Q: A tryptophan, with its broad aromatic ring, stands out on a strand at this site. The target is a condensation domain-containing protein from Streptomyces, possibly a single domain of it, and the binder is an 84-residue minibinder.

Target sequence: MADPRGGDHQAQARYFAPLAVLDGEVLTGRQEELAQAVLEAVLLAGLRPYNAEAAADGEETGVGLTPSPGNNSALRVVWQQDAAATAHLPTDLCHAQQAAMHQALRTILAAHRFWIEDGPLGEAPLVLGRTRPGP

Starting binder: SLSEEEILKLLKEVGIFEGENGTLIIAKDGTATLIDGNKTREYQITKAKQLSKNYFELFLENDEKRRVTSVVFVGDEALKKALN

In silico complex, binder last:
Amino acid sequence: MADPRGGDHQAQARYFAPLAVLDGEVLTGRQEELAQAVLEAVLLAGLRPYNAEAAADGEETGVGLTPSPGNNSALRVVWQQDAAATAHLPTDLCHAQQAAMHQALRTILAAHRFWIEDGPLGEAPLVLGRTRPGP
Amino acid sequence: SLSEEEILKLLKEVGIFEGENGTLIIAKDGTATLIDGNKTREYQITKAKQLSKNYFELFLENDEKRRVTSVVFVGDEALKKALN
Repeated sequence: MADPRGGDHQAQARYFAPLAVLDGEVLTGRQEELAQAVLEAVLLAGLRPYNAEAAADGEETGVGLTPSPGNNSALRVVWQQDAAATAHLPTDLCHAQQAAMHQALRTILAAHRFWIEDGPLGEAPLVLGRTRPGP
Repeated sequence: SLSEEEILKLLKEVGIFEGENGTLIIAKDGTATLIDGNKTREYQITKAKQLSKNYFELFLENDEKRRVTSVVFVGDEALKKALN
């Protein structure tokens, strides 16, 4: 099915990929390609990528990305809730909200045929790759 | 729809599944080897189900209880061979 806006999401994914990377981390070429694919799926699902340039004073929320330590082609997909956005919430509520979003992300990305390692108890999923489309 | 036993037999007969970012190798003893970037990891298949005619979902688990969900494609020729 062709989406008349499909090129827009693809372009948006390229735009957001470097901005969604958390803590100033640097992605490898393989991780950057995976990041663009992940963010396209996230945008198609109506979720907002994290934007590090808009994160003044810790107020941003969205789908963030971190490279997997020791795996140069895998990405951890994080529902990032900046400190100012959660400063007055109890810790267990912050964890419950993030865990729920991580489960949603796992479900969405699995439906888009990504290979996903589940995190324990709602931790951020690790995206290992994606099923190649059939001929 | 194929039973889980038929799916596992099919997957073992195909053996190798290429993804965009990695490779999944399924041995006849049911172990699965995932090669992704600079890592090679071994898993046991804990569940398999058919999503559609050509797509199958695998549930993998290693000794550290890390769970992986992978979707694989099986072409029509391989399906025909495995079924008859």

What kind of evidence do we have?

A: All structures and binding effects here are computed predictions, and none is measured. Each round mutates the parent, the best design so far, and is compared with it. The starting binder has no reliable predicted placement on the target.

Q: What comes of round 1, T to L at position 23 and V to T at position 72?

A: The pair is expected to reduce affinity. Both are strand positions, but neither design docks convincingly, so contacts cannot explain it.

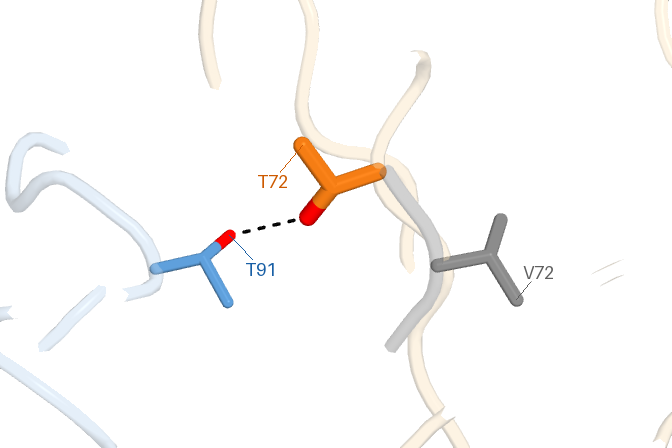
V to T at position 72 near target T91, with the old binder overlaid on the new pose; the old side chain is gray, the new orange and target residues blue. In every panel, a dashed line is a polar contact in that particular model; the discussion ignores those that don't recur across predictions.

Q: Round 2 makes G to W at position 19 and D to Y at position 36. What happens?

A: By the model, this variant is less likely to bind. With aromatic rings added to a loop and strand 3, its placement remains uncertain.

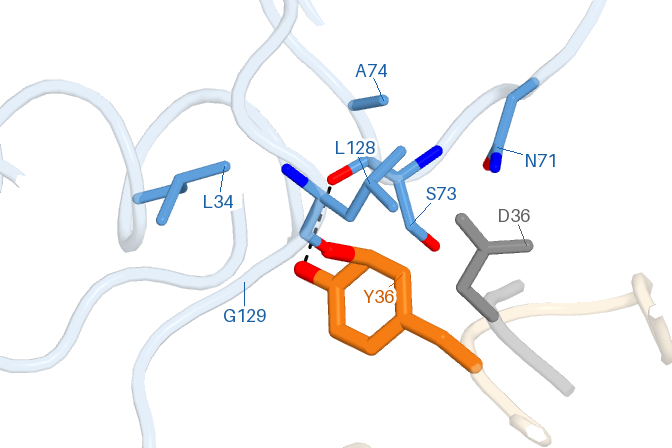
D to Y at position 36, with target N71, S73, A74 and L128.

Q: And round 3, R to I at position 66?

A: It is expected to reduce affinity. Strand 6 trades a positive charge for a branched hydrophobic group, with no dependable pose to interpret.

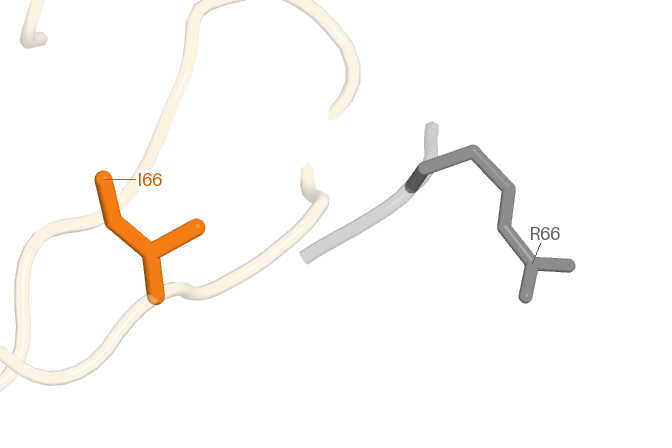
R to I at position 66, with the old binder overlaid on the new pose.

Q: What about E to P at position 20, in round 4?

A: Binding is less likely, by the model. Proline restricts a loop's backbone, but without a settled pose the cause is unclear. The starting design is still the parent.

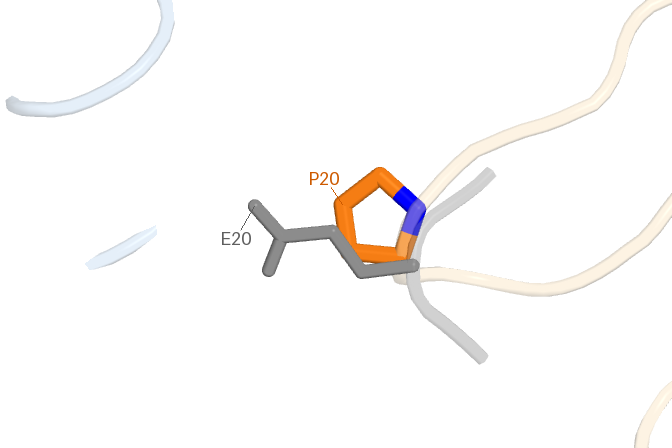
E to P at position 20, with the old binder overlaid on the new pose.

Q: How does S to A at position 70 fare in round 5?

A: It is expected to enhance affinity and is carried forward. The binder now takes a defined pose, with its A70, on strand 6, against target W115. A small nonpolar methyl probably suits that ring better than serine's hydroxyl, which needs a hydrogen-bond partner when buried.

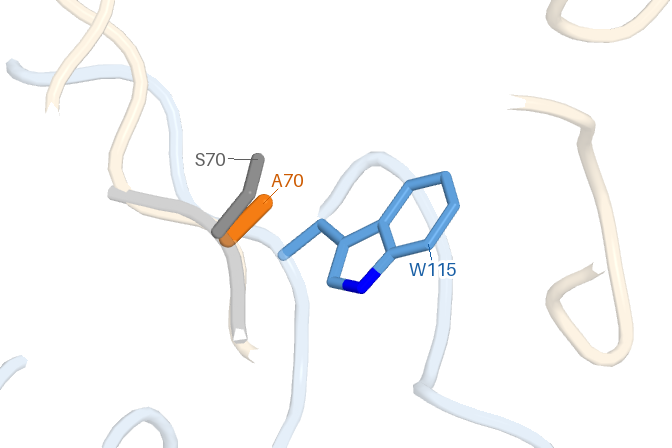
S to A at position 70, beside target W115.

Q: Round 6 is K to E at position 39. What follows?

A: This mutation is expected to enhance affinity greatly, and it joins the parent. On strand 4, the lysine lies against target G70 and N71, while glutamate keeps only N71. Binder G37 loses a backbone hydrogen bond to target S73, but binder L34, Y55 and F73 gain packing with target L128, T131 and P135, respectively. No salt bridge explains the result; the charge reversal may help the wider interface settle.

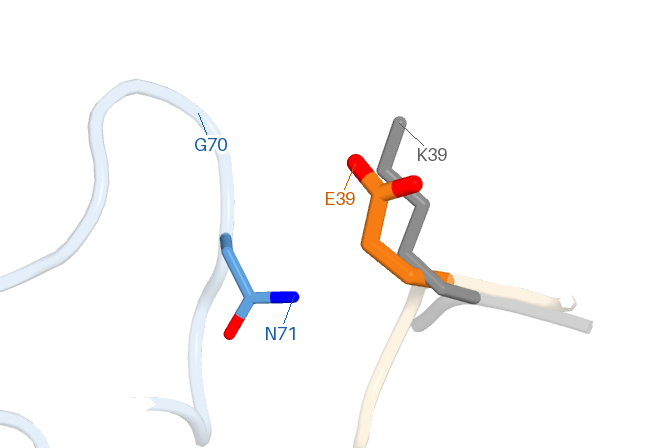
K to E at position 39, with target G70 and N71.

Q: What of round 7, N to D at position 38 and T to I at position 69?

A: The variant is far less likely to bind, by the model, and no longer docks reliably. In the parent, loop residue N38 hydrogen-bonds to the backbone of target G70 and N72. Binder T69, on strand 6, hydrogen-bonds to target R106 and pairs backbones with target I116. Aspartate lacks asparagine's donor group and isoleucine lacks threonine's hydroxyl, so either could be responsible.

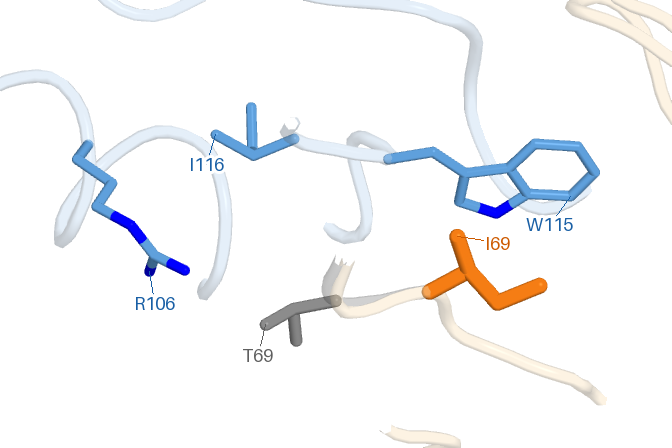
T to I at position 69, overlaid on the parent's pose, with target R106, W115 and I116.

Q: Round 8 pairs L to G at position 24 with R to V at position 41. The result?

A: Together they are expected to reduce affinity. Binder L24, on strand 2, rests against target W115, which glycine hardly reaches. Position 41, on strand 4, goes from glancing contacts to nothing persistent. The pose shifts: binder E18 gains a salt bridge to target R113, while binder G19 and E20 lose backbone bonds to target R132 and R130. Uncovering the tryptophan is a plausible cause, though not isolated.

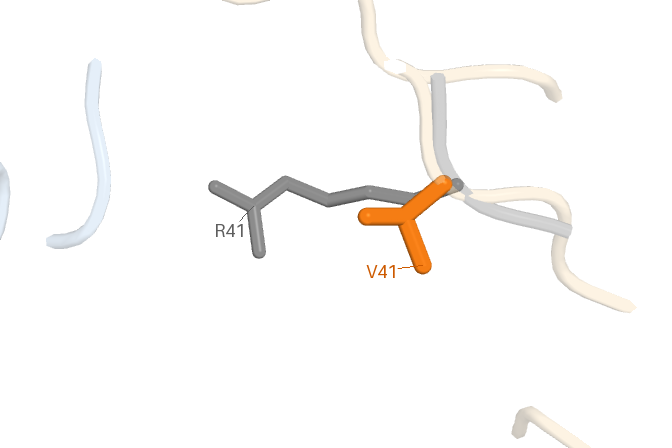
R to V at position 41, with the old binder overlaid on the new pose.

Q: And round 9, N to D at position 21 with R to F at position 67?

A: By the model, it is less likely to bind. Binder loop residue 21 leaves target L34 for R30, S73 and G129, forming a salt bridge with R30. On strand 6, binder F67 keeps the backbone pairing with target D118 but moves its packing from there to G119. Binder L34 loses target L128, and binder N38 its bond to target G70. Such losses may outweigh the added charge pairing.

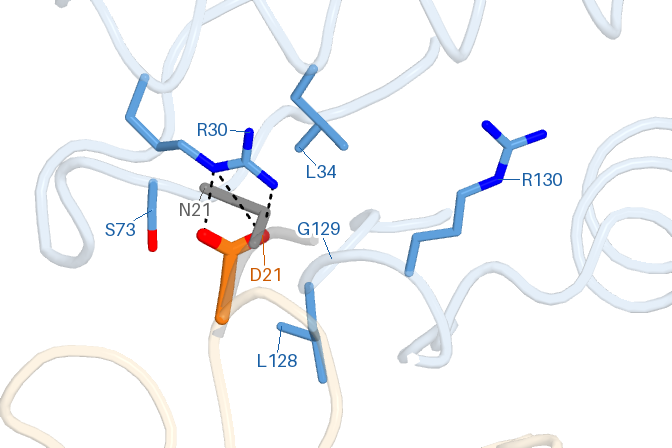
N to D at position 21, with target R30, L34, S73 and G129.

Q: What does F to T at position 73 do in round 10?

A: It is expected to reduce affinity. The phenylalanine, on strand 6, lies against target G134 and P135. Threonine keeps G134 and hydrogen-bonds to the backbone of target R132, but loses P135. Aromatic rings pack well on proline, and the new polar contact apparently does not compensate.

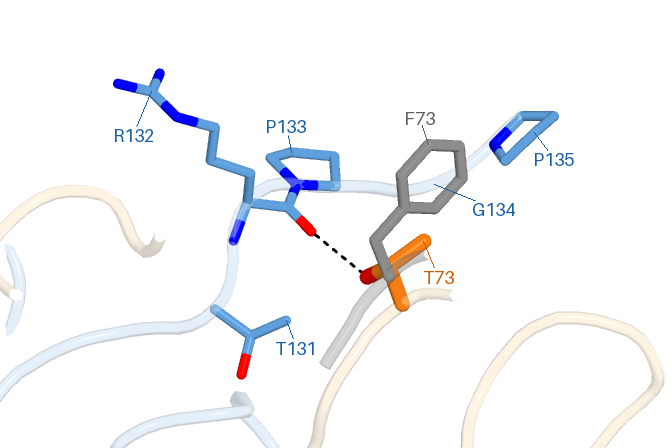
F to T at position 73, with target R132, G134 and P135.

Q: Round 11 brings D to F at position 36 and Y to E at position 55. How does it compare?

A: This variant is more likely to bind, by the model, and becomes the parent. On strand 3, D36 only grazes the target, whereas F36 packs against target N71, A74 and L128 and bonds to N71 through its backbone. On strand 5, Y55's contacts with target T131 and G134 give way to a salt bridge from E55 to target R113. Both nonpolar burial and charge pairing could help, and their shares cannot be separated.

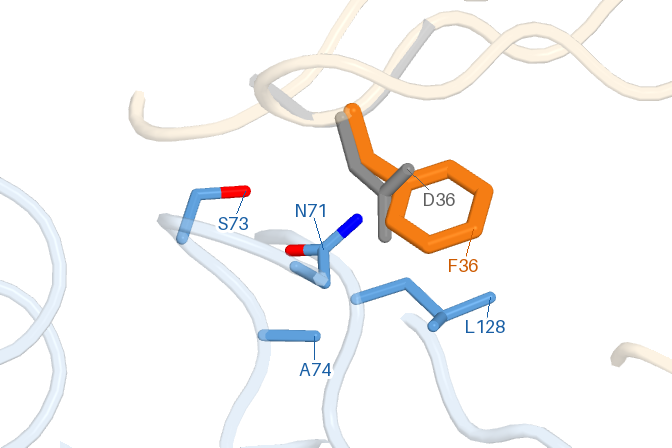
D to F at position 36, with target N71, S73, A74 and L128.

Q: What happens in round 12, with L to E at position 34 and R to V at position 66?

A: They are expected to reduce affinity sharply. Binder L34, on strand 3, covers target W115 and L128, a hydrophobic patch that glutamate scarcely meets. Binder V66 still touches target E117 but lacks arginine's salt bridge to it and hydrogen bond to the backbone of target D118. Binder F36 and N38 also lose hydrogen bonds. A charge beside the hydrophobic patch may be costly, though either mutation could contribute.

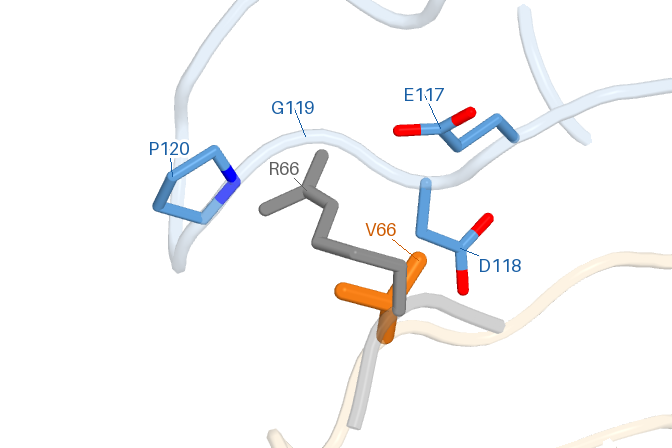
R to V at position 66, with target E117, D118, G119 and P120.

Q: And G to K at position 22 with L to D at position 51, in round 13?

A: Binding becomes much less likely, by the model. Binder G22 only brushes target W115, while lysine lies against W115 and G129 and bonds to the backbone of target R130. However, binder E20 loses its backbone pairing and packing with R130, suggesting that lysine disturbs the loop. Position 51, on strand 4, loses a faint contact with target R113, and aspartate might also weaken that strand.

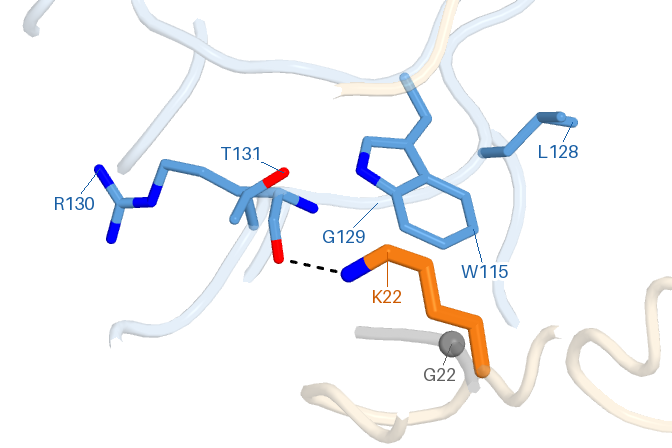
G to K at position 22, with target W115, G129 and R130.

Q: Round 14 has N to K at position 21 and F to K at position 36. What is predicted?

A: The pair is expected to reduce affinity greatly, and no trustworthy pose remains. In the parent, N21 touches target L34 and bonds to the backbone of target S73, while F36 covers target A74 and L128. Lysine probably suits that nonpolar surface poorly, and at position 21 it might be repelled by target R30.

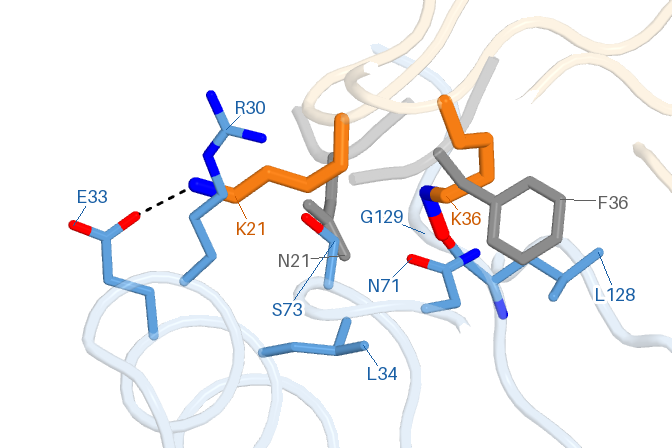
N to K at position 21 and F to K at position 36, with target R30, L34, N71, S73 and L128.

Q: How about round 15, G to I at position 19 and F to D at position 36?

A: By the model, this design is far less likely to bind. Binder residue 19 exchanges its backbone bond to target R132 for contact with target W115. Binder D36 hydrogen-bonds to target N71 but loses the ring's packing, and binder N38 loses its bonds to target G70 and N72. This fits a preference for phenylalanine, although replacing the loop glycine may also matter.

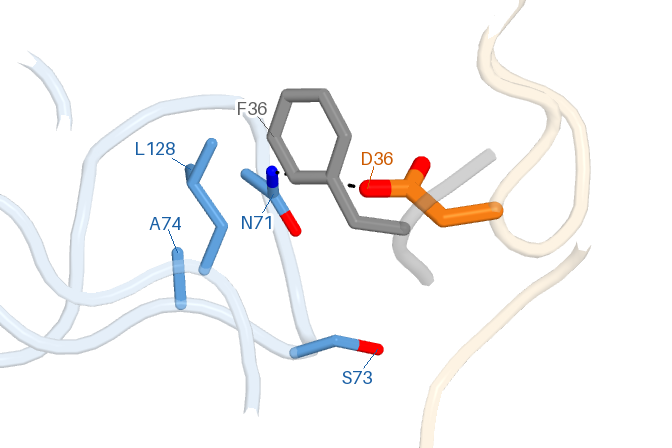
F to D at position 36, with target N71, S73, A74 and L128.

Q: Round 16 combines L to M at position 51 and A to Q at position 70. With what effect?

A: The combination is expected to reduce affinity. Methionine loses leucine's marginal contact with target R113. Glutamine still meets target W115, but binder L24's packing and binder V71's backbone bond to that residue disappear. The longer, polar side chain may crowd its neighbours away.

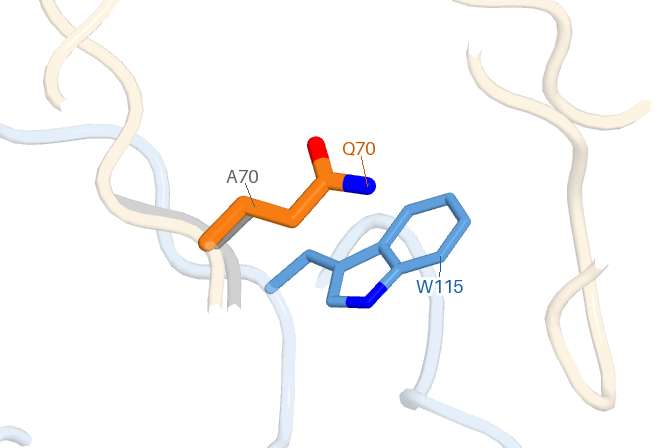
A to Q at position 70, beside target W115.

Q: What about round 17, E to S at position 20 and E to K at position 61?

A: Predicted affinity is about unchanged, and the parent stays. Serine gives up glutamate's packing and its salt bridge to target R130, but keeps the backbone pairing and adds a hydrogen bond to that residue's backbone. Binder position 61, on strand 5, has no lasting target contact either way. Binder R66 also loses its salt bridge to target E117, so neither bridge appears essential.

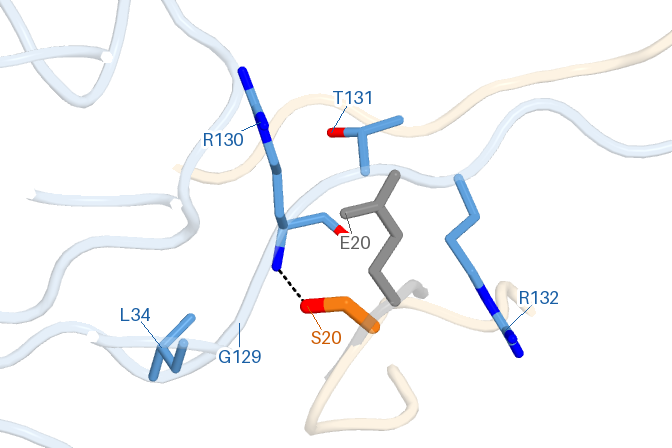
E to S at position 20, with target G129, R130, T131 and R132.

Q: Which design ranks highest overall?

A: The round 11 design, which by the model is far more likely to bind than the start. It carries S to A at position 70, K to E at position 39, D to F at position 36 and Y to E at position 55.

Its sequence: SLSEEEILKLLKEVGIFEGENGTLIIAKDGTATLIFGNETREYQITKAKQLSKNEFELFLENDEKRRVTAVVFVGDEALKKALN

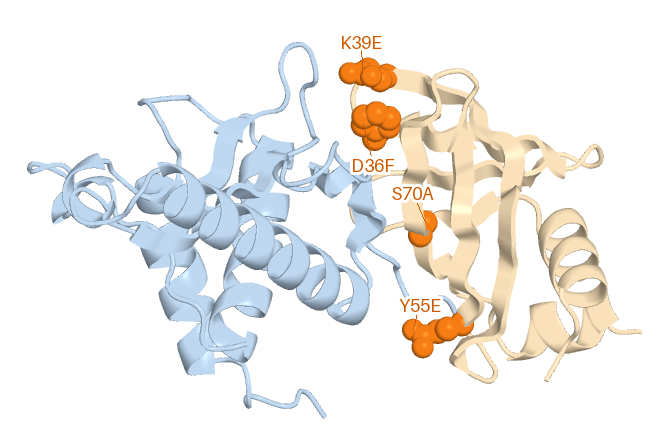
The final complex, with the target pale blue, the binder pale orange and side chains that differ from the start as orange spheres.

Q: What does this target want from a binder?

A: The predictions favor nonpolar cover for target W115 and L128: a small alanine at binder position 70, leucines at 24 and 34, and phenylalanine at 36. They also favor phenylalanine at 73 beside target G134, and glutamate over lysine at 39 beside target N71. Positions 39, 70 and 73 have support from single mutations; the other preferences are inferred from pairs.

Around that core, binder R67, T69 and E20 pair backbones with target D118, I116 and R130. Binder N38 donates hydrogen bonds to the target loop at G70 and N72, while binder E55 and R66 complement target R113 and E117.

The predictions disfavor charges at binder positions 34 and 36, polar side chains at 70, bulky replacements for glycines 19 and 22, and new contacts that come at the expense of existing backbone hydrogen bonds.